# Nanobody variants against an Alcaligenaceae phosphoribosyltransferase domain-containing protein

A loop leucine stands out at this site on the target, a phosphoribosyltransferase domain-containing protein from Alcaligenaceae. Tyrosines of the starting nanobody gather around it, while other binder residues meet a more polar surface of arginines, histidines and acidic side chains. All structures and outcomes here are computed rather than measured, and real binding may differ.

Target sequence: MLRALVPSDCPLCAARSRGGLLCAACEESVCWAARTPASLGLPWRCGRCALPLPEHDTACPDCAERATAFERTIIAFDYAPPADALILQLKNGLRYGRADLLGNLLAEAVRHHVLPLAPATVLVPIPASTASLRRRGFNPAAEIARALGRDLELPVRRDLLRRDREQAKQSSLGRLGRRQAAQNLYASSPRARGLHIGLVDDVMTTGSTMHAAAAALRAAGAASVVALAAARTPGQFPAAPPRRPRAEWRG

Starting nanobody: AVQLQASGGGFVQPGGSLRLSCAASGFTFSSFYMGWFRQAPGKEREFVSYITDLGLSTYYADSVKGRFTISRDNSKNTVYLQMNSLRAEDTATYYCAKAQSYGPTDVQEAVIYWGQGTQVTVSS

A model of the two together, with the target as the first chain:
Amino acid sequence: MLRALVPSDCPLCAARSRGGLLCAACEESVCWAARTPASLGLPWRCGRCALPLPEHDTACPDCAERATAFERTIIAFDYAPPADALILQLKNGLRYGRADLLGNLLAEAVRHHVLPLAPATVLVPIPASTASLRRRGFNPAAEIARALGRDLELPVRRDLLRRDREQAKQSSLGRLGRRQAAQNLYASSPRARGLHIGLVDDVMTTGSTMHAAAAALRAAGAASVVALAAARTPGQFPAAPPRRPRAEWRG
Amino acid sequence: AVQLQASGGGFVQPGGSLRLSCAASGFTFSSFYMGWFRQAPGKEREFVSYITDLGLSTYYADSVKGRFTISRDNSKNTVYLQMNSLRAEDTATYYCAKAQSYGPTDVQEAVIYWGQGTQVTVSS
Repeated sequence: MLRALVPSDCPLCAARSRGGLLCAACEESVCWAARTPASLGLPWRCGRCALPLPEHDTACPDCAERATAFERTIIAFDYAPPADALILQLKNGLRYGRADLLGNLLAEAVRHHVLPLAPATVLVPIPASTASLRRRGFNPAAEIARALGRDLELPVRRDLLRRDREQAKQSSLGRLGRRQAAQNLYASSPRARGLHIGLVDDVMTTGSTMHAAAAALRAAGAASVVALAAARTPGQFPAAPPRRPRAEWRG
Repeated sequence: AVQLQASGGGFVQPGGSLRLSCAASGFTFSSFYMGWFRQAPGKEREFVSYITDLGLSTYYADSVKGRFTISRDNSKNTVYLQMNSLRAEDTATYYCAKAQSYGPTDVQEAVIYWGQGTQVTVSS
């Protein structure tokens, strides 16, 4: 099905577009900070988790206390207005149109990244919790992975990673206990052995979920894990603002 | 101050091997990608190899794949380039580089700091 050829309105500014995609101006405006080197006046990013940082030597607050099981992260945009609306629209019912858009934006981020994915990379979506699936009826990460895999011509495997049973509430655990509980949240199939994995999620907040999933894949013998998220939540240091903001976004 | 001291270059016959080393100081070595680039006289500097901050993945220019191996030892703040099956066209000054770990489309724009070069000459 060639849905990408269907006329549509840009989700952010309503200008002419196709297939539910952003128009070129909006895509440049909201994605440029994730695609542009810091030497051009943009904030630095942590190489492991893509968190915006004020300086290249700043210790990343999300990665500083642990070695992550994923080696690096590629994102399409920062989770901030106006682009955060795209994630919310996916989660609130615009399943196919927004999944295709987010997958395409993430595919462009992969193509723009200086270090390519390993050949024969397999995409693996982070499994949703049972509660989330009951509430929403689908896994946003899986829908993004399907669209991303179609765009990059990479296989998607949903059988390599599963969510294990829920651990006890972490509020009473010490730091070591919280890390161990997070590490046990996922289990990987032994069929992950030797694979290069692109581990897909919709939003990376602190990277704890991505780390736990990557650790399960590495324990099963995956050769590498790269995190792929449509959006990255900034921390205390703000994300760069959109390039050439549009008045229409104030809606 | 950031210092990148490359060594291990020299003269070698075609088919031979060399191992380059680059000792780093002045920054948190384990937080950055490291790379090797090379420049022949009259040519632009070209990408040879990158290694991720923890060494879990490596990347190579097509011209050196299968012959060169990049590695790092974060306990010694050192990155290495093992060069096997050397050819005359590998003759160049080799530079190690401290690189940003995120994002740019031009590999040379990813470099934050260039080290001093070491000469590799492959000739019969």

Numbering is sequential along each chain and follows no antibody scheme. Each mutant is made from the incumbent, the best binder so far, and compared with it.

## Y50I

Binder Tyr50, in CDR2, rests against that leucine, target Leu115. Changing it to isoleucine is predicted to be neutral, and the starting design remains the incumbent. Ile50 only grazes the leucine, which suggests that close packing from this position matters little.

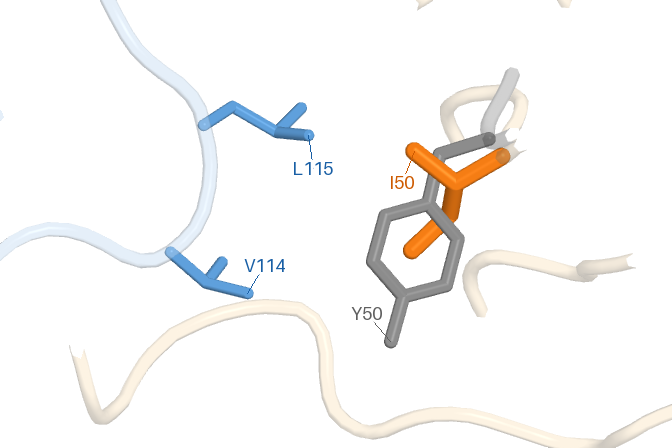
Y50I beside target Val114 and Leu115, with the old side chain gray, the new one orange and target residues blue. Only one of the repeated predictions is pictured each time, with dashes for its possible hydrogen bonds; the text follows the consensus of the predictions, so the two can differ.

## Y102F

Binder Tyr102, in CDR3, lies among target Ala34, Arg45, Ala50, Ile75 and His113 and hydrogen-bonds to the Ile75 backbone. The phenylalanine mutant is predicted to bind worse, so tyrosine stays. The new ring cannot be placed reliably. Since only the hydroxyl is removed, the loss of its hydrogen bond is the likely cost.

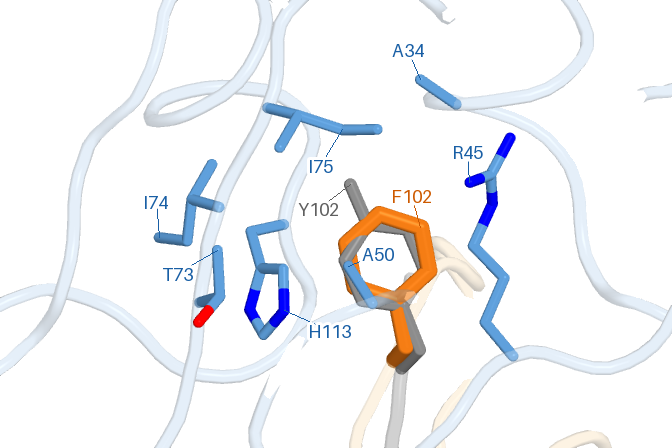
Y102F with target Ala34, Arg45, Ala50, Ile75 and His113.

## T52Y

Binder Thr52, in CDR2, has no consistent target contact in the incumbent. Tyrosine here is disfavored by the calculation and is set aside. Its modelled position is uncertain, so contacts cannot explain the loss, though the ring may be too bulky.

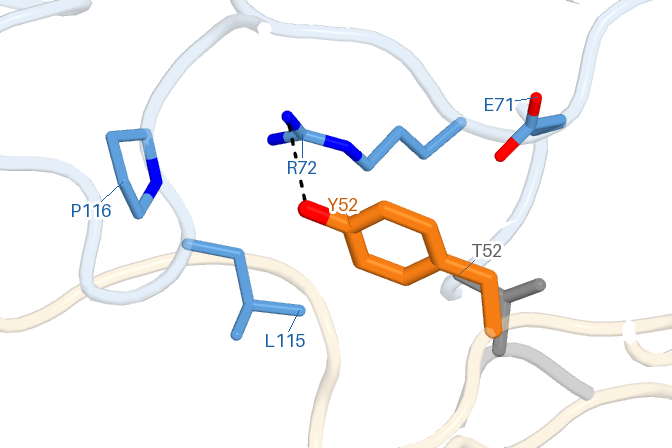
T52Y near target Glu71, Arg72, Leu115 and Pro116.

## T105S

In CDR3, binder Thr105 leans on target His112. Serine, which keeps the hydroxyl and drops the methyl group, scores about level with the incumbent, and threonine is retained. The serine's placement is too uncertain to tell whether the contact survives.

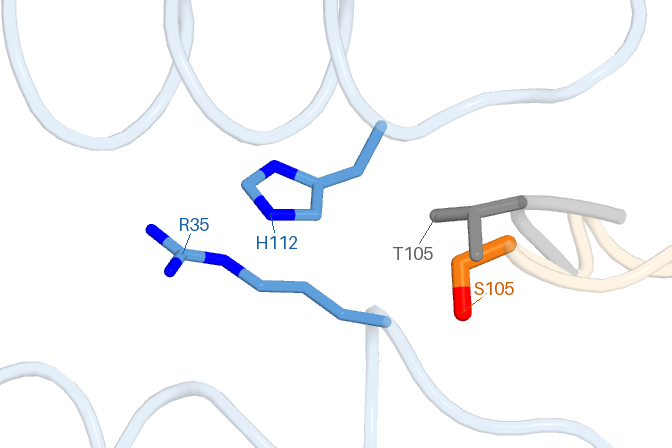
T105S with target Arg35 and His112.

## P104M

Binder Pro104, in CDR3, touches target Pro37 and shares a main-chain hydrogen bond with target Val114. The methionine mutant is predicted to bind better and becomes the incumbent. Met104 keeps the hydrogen bond but loses the Pro37 contact in this model. No new contact explains the gain; removing proline's ring may let the loop settle more comfortably.

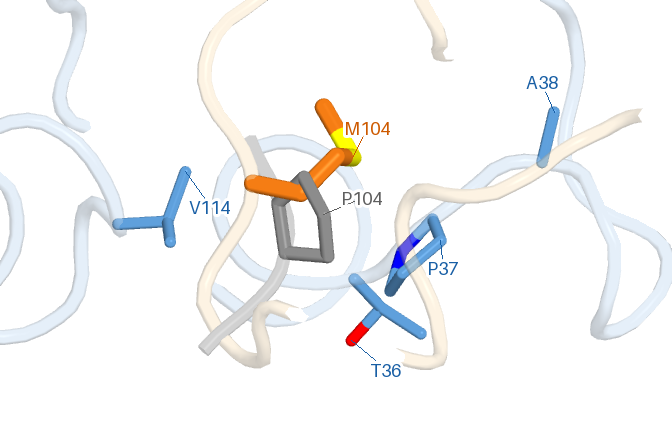
P104M with target Thr36, Pro37, Ala38 and Val114.

## Y59W

Binder Tyr59, in CDR2, lies against target Leu115 and Pro116. Tryptophan brings a predicted gain and is carried forward with Met104. Trp59 keeps that packing, extends it to target Arg72 and hydrogen-bonds to the Pro116 backbone. The indole probably suits this patch because it combines a broad face with an NH donor.

Nearby, binder Thr52 gains a hydrogen bond to target Glu71, binder Leu54 meets the same glutamate, and binder Leu56 reaches target Arg218. Binder Phe32, Lys98 and Thr105 lose contacts, so the gain may reflect a wider adjustment.

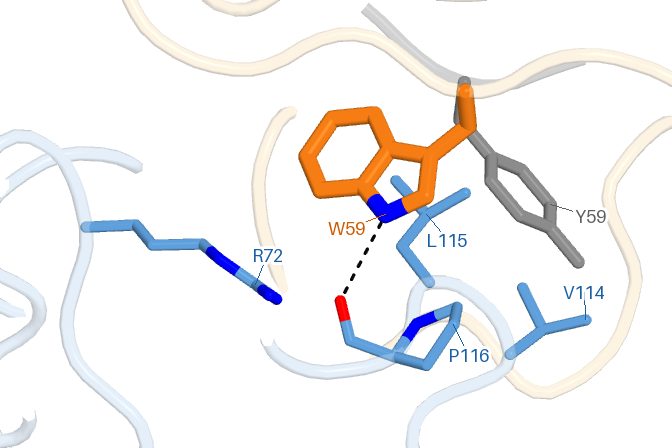
Y59W with target Arg72, Val114, Leu115 and Pro116.

## Y33G

Binder Tyr33, in CDR1, also touches target Leu115. Cutting it back to glycine is predicted to be deleterious, and the incumbent stands. Gly33 makes no lasting contact, and binder Thr52 and Leu54 lose their new interactions with target Glu71. The ring may therefore brace CDR2 as well as cover the leucine.

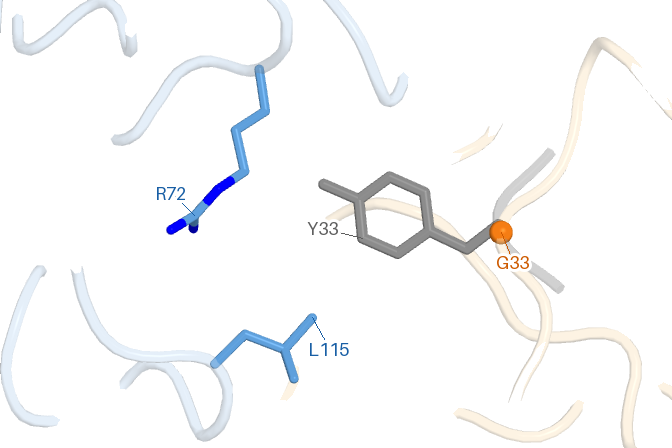
Y33G with target Arg72 and Leu115.

## S30E

Binder Ser30, in CDR1, only brushes target Arg48. Glutamate is predicted to be neutral and is not adopted. Glu30 packs against target Arg66 and forms a salt bridge with it, but the ion pair may only just repay the cost of shedding water and fixing flexible side chains.

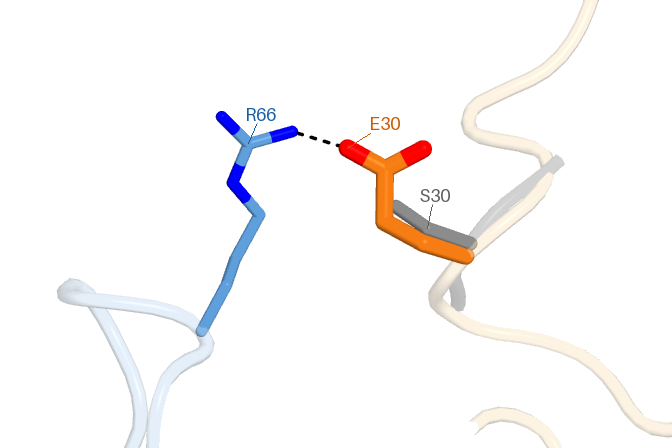
S30E with target Arg66.

## S101Y

Binder Ser101, in CDR3, sits against target Gly47. The tyrosine mutant scores far above the incumbent and replaces it. Tyr101 lies along target His113, Val114 and Leu115 and hydrogen-bonds to the backbone of Val114 and Leu115. Its likely advantage is a ring that covers this loop while delivering a hydroxyl to the main chain.

Elsewhere, binder Ser31 gains contact with target Ala59, and binder Phe32 with target Thr58 and Ala59. Some packing is given up, including that of binder Tyr33 on target Leu115 and binder Gln100 on target Trp44.

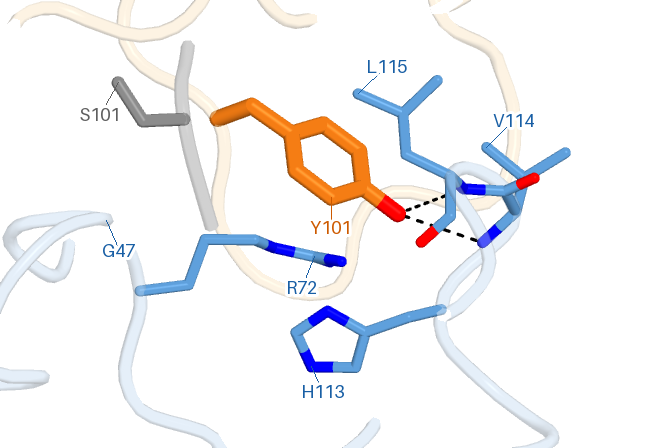
S101Y with target Gly47, Arg72, His113, Val114 and Leu115.

## L54R

Binder Leu54, in CDR2, nestles against target Arg48 and Glu71. Arginine produces a large predicted loss, so leucine stays. Arg54 trades that packing for a hydrogen bond to the backbone of target Thr68, while binder Ser31 and Gln100 lose contacts. A long, charged side chain probably fits poorly here, and target Arg48 may repel it.

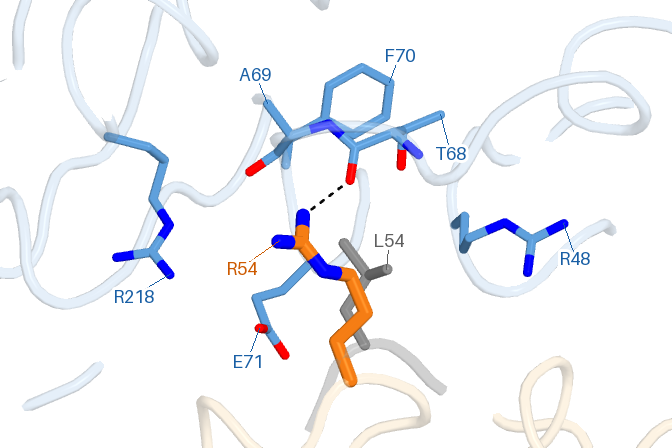
L54R with target Arg48, Thr68, Glu71 and Arg218.

## S57G

Binder Ser57, in CDR2, hydrogen-bonds through its backbone to target Glu71. Glycine leaves predicted binding about the same, and serine is kept. Gly57 scarcely reaches the glutamate, with which binder Thr52 and Leu54 also lose interactions. New packing of binder Phe32 on target Asp57 and binder Leu54 on target Ala67 may compensate.

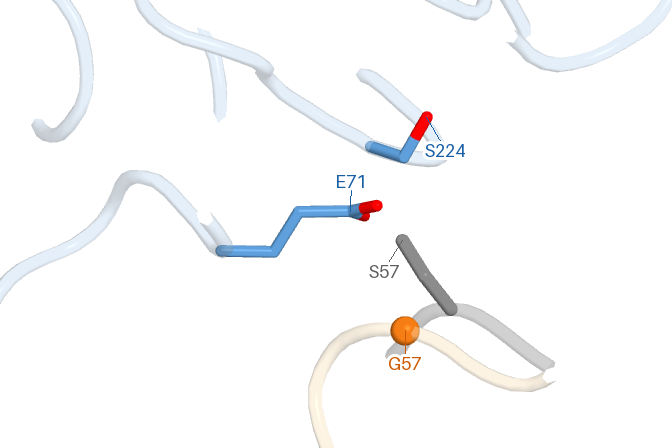
S57G with target Glu71 and Ser224.

## T52H

Binder Thr52 now packs against target Glu71 and hydrogen-bonds to it. The histidine mutant is predicted to bind far worse and is dropped. His52 still touches the glutamate and bonds to its backbone. CDR3 gains contacts, but binder Ser31 and Phe32 lose their packing around target Thr58 and Ala59. A ring here may push the binder out of position, which would also fit the T52Y result.

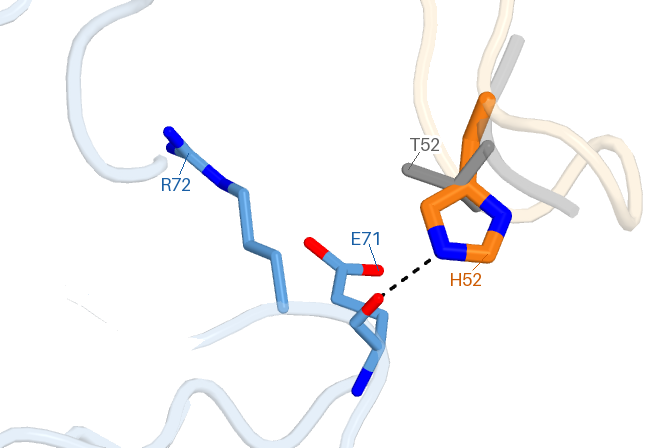
T52H with target Glu71 and Arg72.

## D53E

Binder Asp53, in CDR2, forms a salt bridge with target Arg48. Lengthening it to glutamate gives no clear predicted gain or loss, leaving the incumbent in place. Glu53 packs against the arginine without the bridge, and binder Ser30 loses its backbone hydrogen bond to that residue. The precise ion pairing appears dispensable.

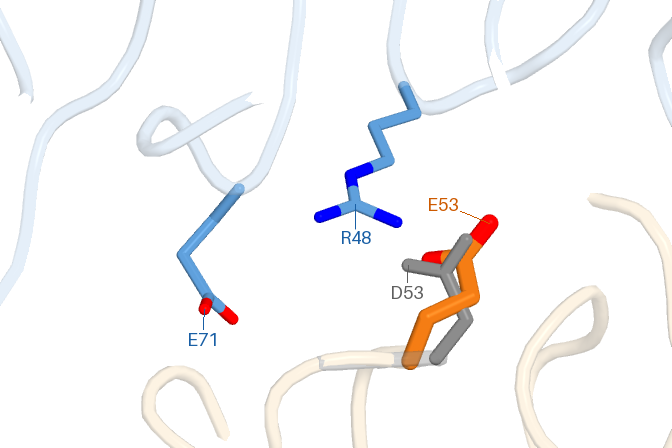
D53E with target Arg48 and Glu71.

## S31G

Binder Ser31, in CDR1, touches target Ala59. Glycine is strongly disfavored by the calculation, so serine remains. Gly31 has no stable contact, binder Gln100 and Ala110 lose backbone hydrogen bonds to target His56, and binder Tyr101 leaves target His113. Lost packing and extra flexibility in CDR1 may unsettle CDR3 too.

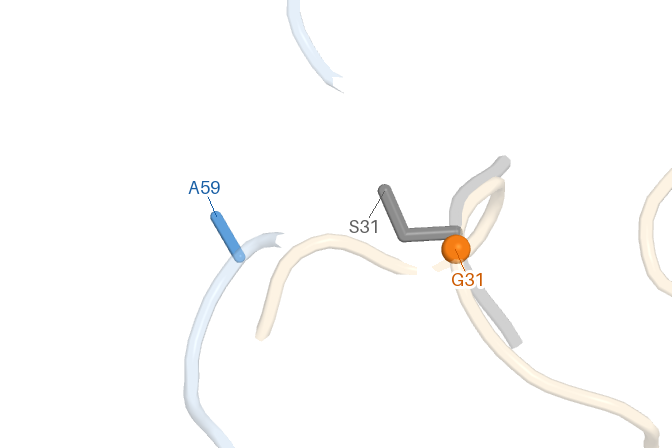
S31G with target Ala59.

## L54Y

Binder Leu54, still against target Arg48 and Glu71, is changed to tyrosine. This mutant scores far below the incumbent and is not kept. Tyr54 retains the packing, adds target Thr68, and hydrogen-bonds to Arg48 and the Thr68 backbone. However, binder Asp53 ends up near the like charge of target Glu71, and CDR1 loses its packing on target Thr58 and Ala59. As with arginine, accommodating a larger residue seems to cost more than its local contacts return.

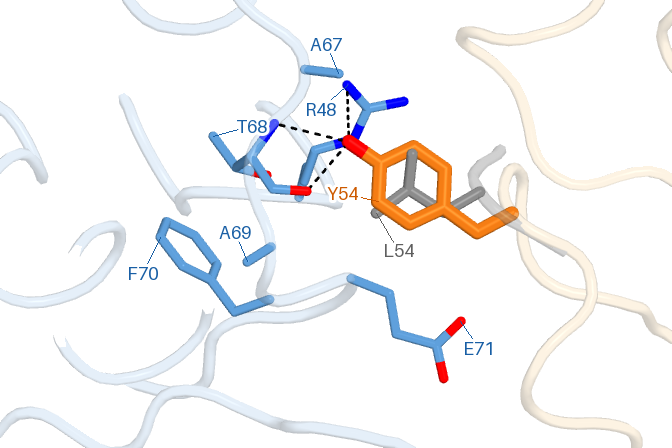
L54Y with target Arg48, Ala67, Thr68 and Glu71.

## Y59W, S101Y and P104M together

The best design of the series carries Y59W, S101Y and P104M. It is predicted to bind far better than the start, and its interface is modelled with confidence.

Final nanobody: AVQLQASGGGFVQPGGSLRLSCAASGFTFSSFYMGWFRQAPGKEREFVSYITDLGLSTWYADSVKGRFTISRDNSKNTVYLQMNSLRAEDTATYYCAKAQYYGMTDVQEAVIYWGQGTQVTVSS

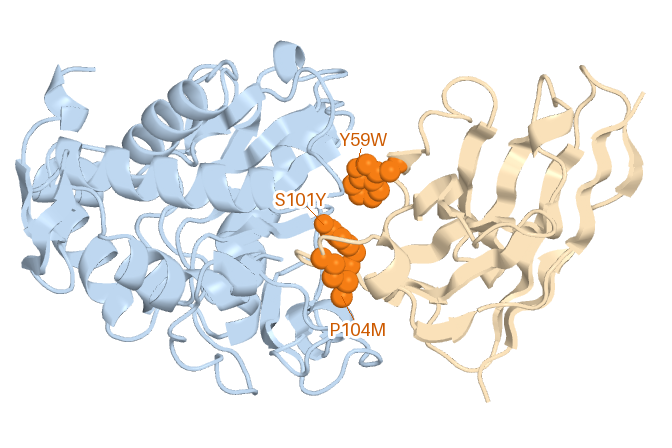
The final complex, with the target pale blue, the binder pale orange and the side chains from Y59W, S101Y and P104M as orange spheres.

The predictions favor aromatic side chains that also hydrogen-bond to the target's backbone: binder Trp59 and Tyr101 along the target loop around Leu115, and binder Tyr102 at target Ile75. Methionine is preferred over proline at binder position 104, and in the final model it lies against target Pro37 and Trp44.

Around target Arg48 and Glu71, the calculation favors the modest size of binder Thr52 and Leu54. Every large predicted loss coincides with binder Ser31 leaving target Ala59, so that CDR1 contact looks worth preserving. Binder positions 30, 50, 53, 57 and 105 tolerate the substitutions tried, and neither adding a salt bridge at 30 nor losing one at 53 makes much predicted difference. The binder changes to avoid, according to the predictions, are rings at 52, arginine or tyrosine at 54, glycine at 31 or 33, and removal of the hydroxyl at 102.